The target is glutamine--fructose-6-phosphate aminotransferase from an Oscillospiraceae bacterium, and the chain used here may be a single domain of the enzyme. The site is a largely hydrophobic surface of helices and loops, with charged residues at its edges.

Target sequence: MLLSDTEKIKPFAETANSSGYICFIGRGLDYCTAMEASLKLKEISYIPCEAYAAGELKHGTISLIDKDSLTVALCGFNELKSKTVSNVNEVKARDGKIITVADSDADIIIPETMDLFTPMLEIIPMQLLAYYTALSRGCPIDKPRNLAKSVTVE

The binder is a 64-residue, three-helix miniprotein with this starting sequence: QFEERIKKLKESEKEVVELNSKIKEEGEKPDVEEVYRLLKKVFSDLEAYDSGKLVEKLIRALLQ

All structures here are computed, and each effect on binding reflects how a prediction model judges the interface, with nothing measured. Substitutions are always in the binder, and each step is compared with the current lead, initially the starting design.

## Step 1

Valine 16 to isoleucine, with leucine 62 to alanine, is predicted to be helpful and gives a new lead. On helix 1, Ile16 keeps valine's contacts with target Met120 and Leu121 and also reaches Phe117, so its extra carbon plausibly fills hydrophobic space. Ala62, on helix 3, still touches target Leu116. Neither substitution is tested alone.

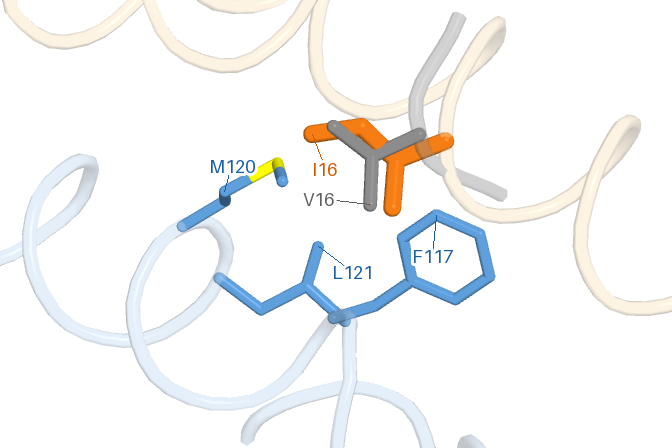
Valine 16 to isoleucine beside Phe117, Met120 and Leu121, with the old side chain gray, the new one orange and target residues blue. Each close-up shows one of several predicted models, with close polar atoms joined by dashes; the text follows the consensus of the predictions, so the two can differ.

## Step 2

With glutamate 13 to glutamine and leucine 46 to phenylalanine, the design ranks about level, and the lead stands. Glu13 only grazes the target, whereas Gln13 rests against target Leu2 and Pro111. Phe46, on helix 2, adds target Glu36, Lys40 and Gln127 to leucine's Ile123 contact. Binder Leu54 meanwhile loses target Pro119, so gains and losses may cancel.

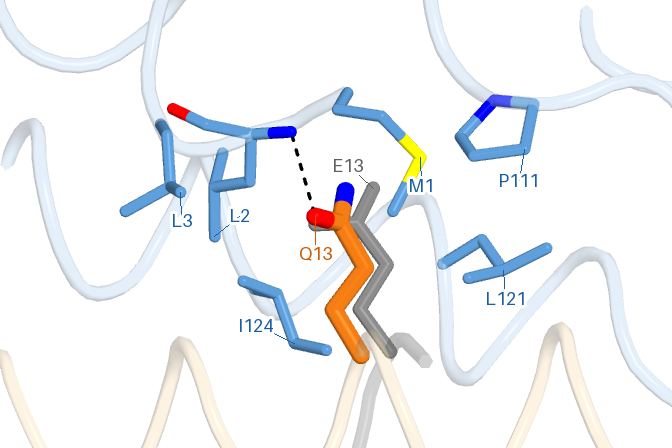
Glutamate 13 to glutamine near target Leu2, Leu3 and Pro111.

## Step 3

Lysine 10 to arginine, asparagine 20 to histidine, leucine 39 to isoleucine and leucine 58 to threonine together weaken the modelled interaction. Arg10 gains target Leu3, and Ile39 keeps target Met120. At position 20, the hydrogen bond moves from the backbone of target Met114 to that of Glu112. The smaller, polar Thr58 trades target Leu116 and Pro119 for Leu29, and the binder shifts. Lost hydrophobic packing may contribute.

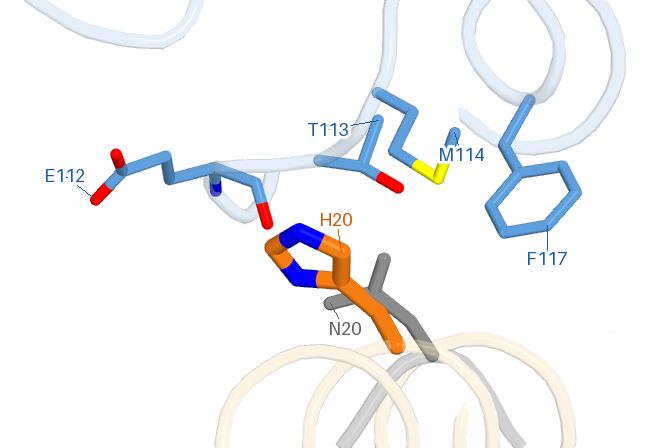
Asparagine 20 to histidine beside target Glu112, Thr113, Met114 and Phe117.

## Step 4

Glutamate 13 to methionine, isoleucine 16 to methionine, aspartate 45 to tyrosine and leucine 54 to histidine score far below the current lead. Ile16 and Leu54 had both occupied hydrophobic patches, while Glu13 and Asp45 had little or no contact. The variant cannot be placed reliably on the target, so contacts cannot identify the cause.

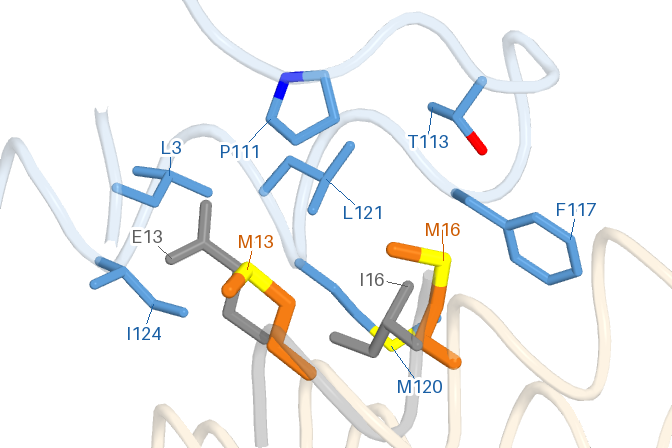
Glutamate 13 and isoleucine 16, each to methionine, with target Pro111, Phe117, Met120 and Leu121.

## Step 5

Phenylalanine 2 to leucine, lysine 24 to arginine, alanine 48 to leucine and tyrosine 49 to proline rank higher, and all four are carried forward. Leu2 retains target Tyr131 and Tyr132 and adds Leu135 and Ile141. Where lysine had no stable partner, Arg24 forms a salt bridge with target Glu112 and lies against Thr113.

In the loop after helix 2, Leu48 reaches target Ile123, which alanine did not, and Pro49 exchanges target Met35 and Leu39 for Glu36. The added packing and charge pairing may both help.

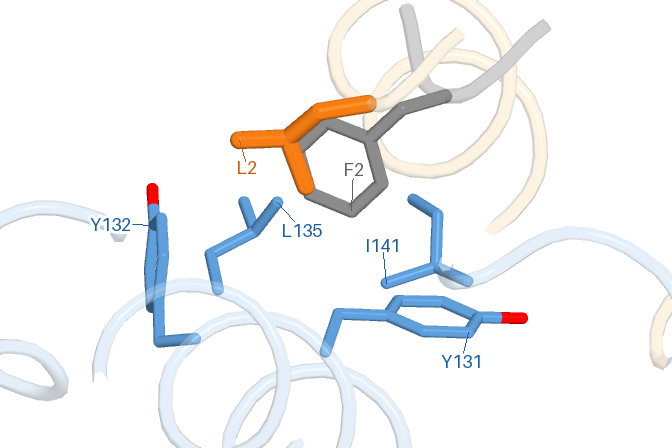
Phenylalanine 2 to leucine among target Tyr131, Tyr132, Leu135 and Ile141.

## Step 6

Arginine 24 to serine, with leucine 48 to methionine, is predicted to be harmful. Short, neutral serine gives up the salt bridge to target Glu112, a likely cost. Met48 keeps target Ile123 and adds Glu36, but binder Val42 and Phe43 lose target Met120.

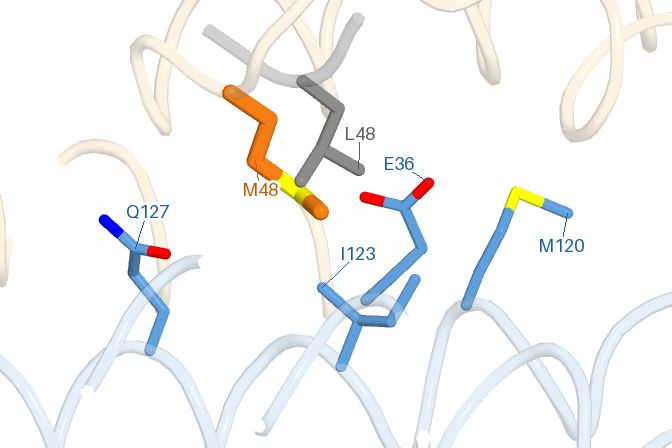
Leucine 48 to methionine near target Glu36, Met120 and Ile123.

## Step 7

The modelled interaction gets weaker with isoleucine 6 to glutamate, lysine 14 to methionine, leucine 19 to isoleucine and leucine 54 to tyrosine. Glu6 abandons target Leu128 and hydrogen-bonds to Tyr132, while Met14 loses target Leu3. Ile19 keeps target Phe117, and Tyr54 keeps target Cys32 while adding a hydrogen bond to Thr33. The new polar bonds may not repay the lost packing.

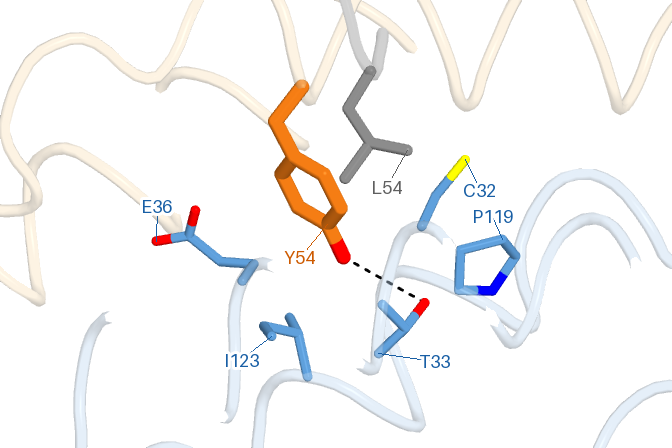
Leucine 54 to tyrosine beside target Cys32, Thr33 and Glu36.

## Step 8

Glutamate 13 to glutamine, now with leucine 54 to phenylalanine, is predicted to be harmless, without displacing the lead. Gln13 keeps target Leu3 and Pro111 but loses glutamate's hydrogen bond to the Leu3 backbone. Phe54 extends from target Cys32 to Pro119 and Ile123. Position 13 appears not to need its charge.

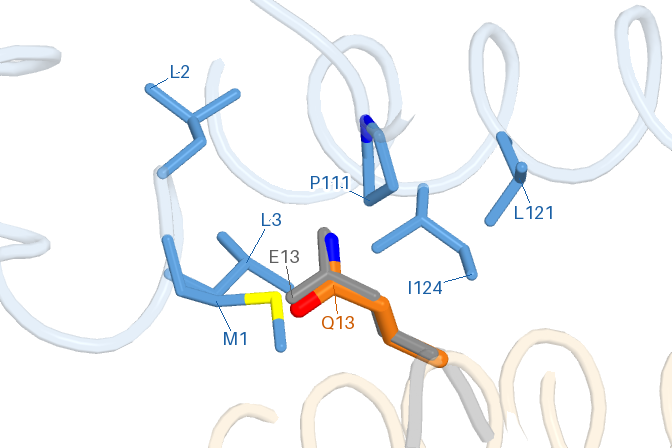
Glutamate 13 to glutamine beside target Leu3 and Pro111.

## Step 9

Arginine 5 to histidine, paired with leucine 54 to phenylalanine, ranks lower. His5 escapes arginine's like-charge approach to target Lys40 and still rests on Tyr131, but loses the hydrogen bond to that tyrosine and the Ile141 contact. Phe54 now lies against target Cys32, Thr33 and Glu36, a more polar setting than in step 8. Either could matter.

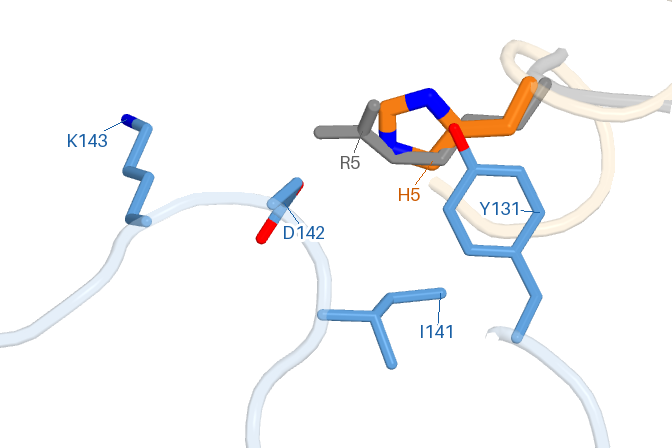
Arginine 5 to histidine near target Tyr131, Ile141 and Asp142.

## Step 10

Arginine 5 to proline and arginine 24 to glutamine score below the current lead. Pro5 retains only packing against target Tyr131, and proline can disturb a helix. Neutral Gln24 touches target Met114 in place of Glu112 and Thr113, again suggesting that the salt bridge is useful.

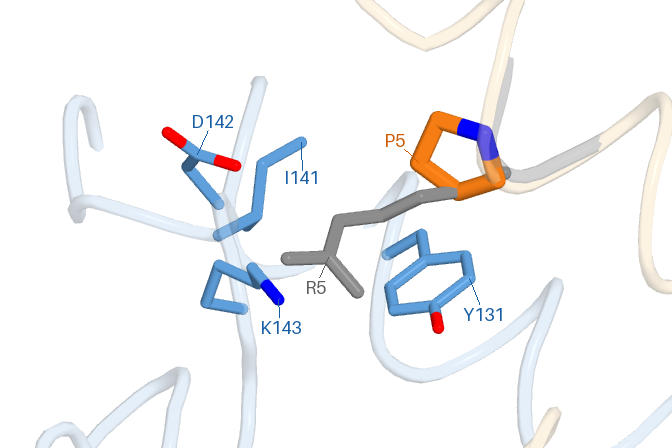
Arginine 5 to proline near target Tyr131 and Ile141.

## Step 11

Leucine 2 to tryptophan, asparagine 20 to histidine, phenylalanine 43 to valine and leucine 58 to tyrosine are predicted to be very harmful. Trp2 gains target Ile44 and a hydrogen bond to the Ile141 backbone, but loses Tyr132 and Leu135. His20 leaves target Phe117, Val43 leaves Met120, and Tyr58 swaps Pro119 and Met120 for Leu29 and Cys32. The binder moves, and its residues 5 and 9 lose target Tyr131, perhaps because the bulkier rings fit poorly.

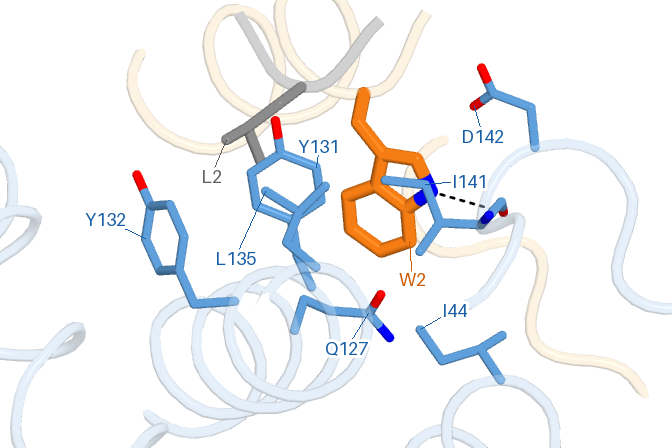
Leucine 2 to tryptophan among target Ile44, Tyr131, Tyr132, Leu135 and Ile141.

## Step 12

The design ranks lower with lysine 10 to glutamate, asparagine 20 to valine, lysine 22 to glutamate and isoleucine 23 to valine. Position 10 still touches target Leu3, and position 22 stays clear of the interface. Val20 cannot make asparagine's side-chain hydrogen bond to the target Met114 backbone, and the shorter Val23 loses target Phe117. A looser grip on this stretch is a plausible explanation.

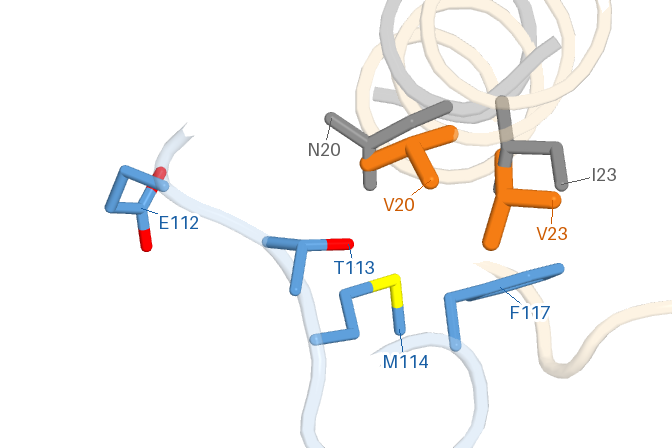
Asparagine 20 and isoleucine 23, each to valine, beside target Thr113, Met114 and Phe117.

## Step 13

Lysine 10 to phenylalanine, glutamate 13 to asparagine, leucine 48 to tryptophan and alanine 62 to arginine make the modelled interaction much weaker. The original residues touched target Leu3, Pro111, Ile123 and Leu116. Three replacements are bulkier, so crowding is conceivable, but the predicted placement is too uncertain to tell.

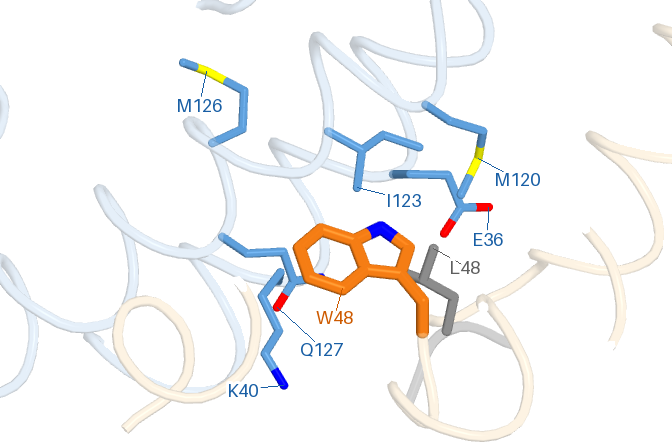
Leucine 48 to tryptophan, laid onto the earlier design's pose, near target Glu36, Met120 and Ile123.

## Step 14

Isoleucine 6 to tyrosine, with arginine 24 to valine, ranks far lower. Tyr6 keeps target Leu128 and adds Thr6 and a hydrogen bond to the Leu3 backbone. Val24 forfeits the salt bridge to target Glu112, and binder Val35 loses target Phe117. These losses fit the direction of the result but do not clearly explain its size.

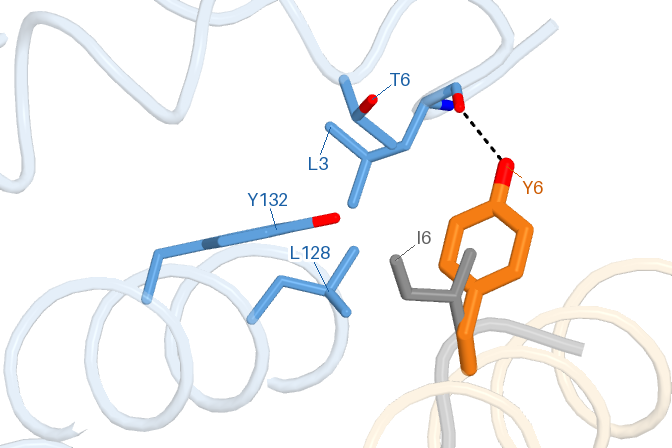
Isoleucine 6 to tyrosine among target Leu3, Thr6, Leu128 and Tyr132.

## Step 15

Valine 35 to isoleucine and leucine 46 to tyrosine score about even with the current lead, which stays. Ile35, on helix 2, adds target Leu116 to Phe117, while position 46 goes from glancing contact to no stable contact. The binder shifts and its Leu48 loses target Ile123, possibly offsetting the gain.

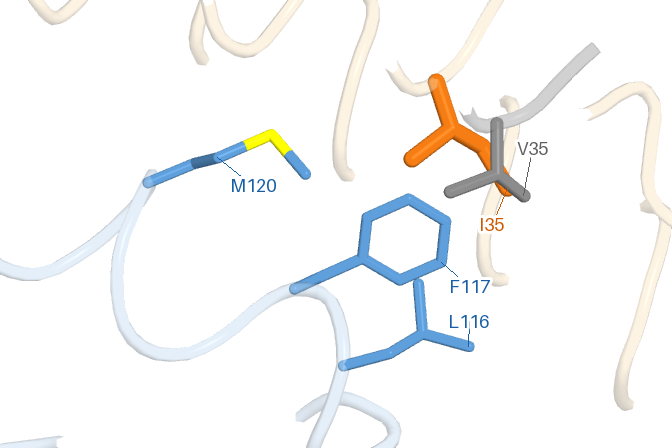
Valine 35 to isoleucine beside target Leu116, Phe117 and Met120.

## Step 16

Arginine 5 to histidine, this time with phenylalanine 43 to arginine, strengthens the modelled interaction, and both are kept. His5 packs against target Tyr131 and Ile141, replaces arginine's hydrogen bond to Tyr131 with one to Asp142, and avoids the like charge of Lys40. Arg43 gives up target Met120 without finding a stable partner, so its own contacts do not explain the gain. Compared with step 9, histidine's fit appears to depend on the accompanying substitution.

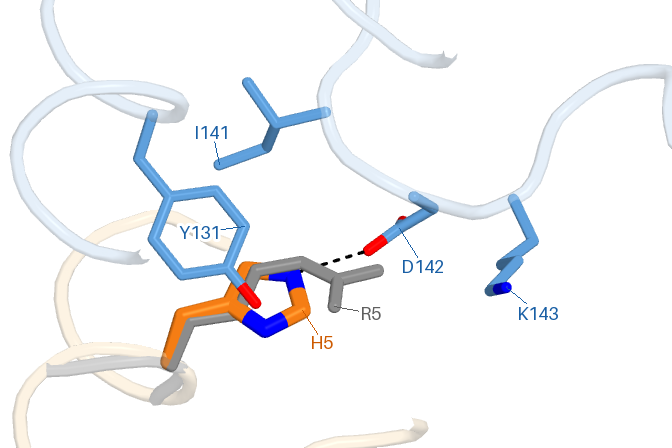
Arginine 5 to histidine beside target Tyr131, Ile141 and Asp142.

## What the predictions favor

The step 16 design is the best overall. It ranks far above the start and has a confidently predicted interface.

Final sequence: QLEEHIKKLKESEKEIVELNSKIREEGEKPDVEEVYRLLKKVRSDLELPDSGKLVEKLIRAALQ

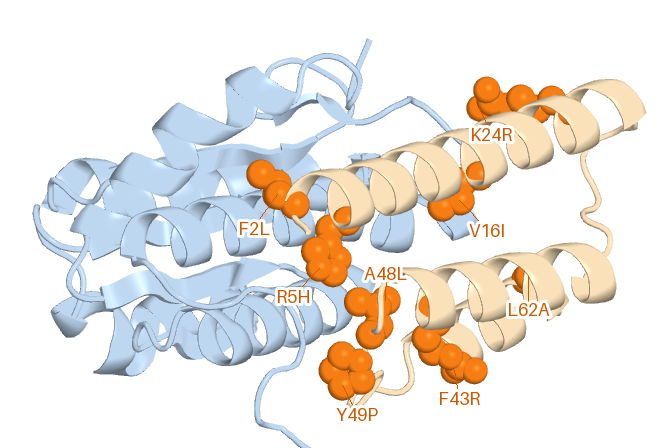
The final complex, with the target pale blue, the binder pale orange and side chains that differ from the start as orange spheres.

The predictions favor medium-sized aliphatic side chains along helix 1. Binder Leu2, Ile6 and Leu9 cover the target patch around Leu128, Tyr131 and Ile141, while Ile16, Leu19 and Ile23 surround target Phe117. Beyond that helix, binder Leu48 meets target Met120 and Ile123, and Leu54 and Leu58 meet Pro119. The backbone of binder residues 50 to 52 hydrogen-bonds to target Glu36.

Polar side chains are favored where they have a specific partner: binder Arg24 with target Glu112, Asn20 with the Met114 backbone, and His5, in the Arg43 context, with Asp142. Binder positions 13 and 46 appear more tolerant.

The changes to avoid are replacing Arg24 with a neutral residue, replacing Asn20 or Leu58, and putting tryptophan at position 2 or 48. Each occurs only in lower-ranked designs, although always alongside other substitutions, so its individual cost remains an inference.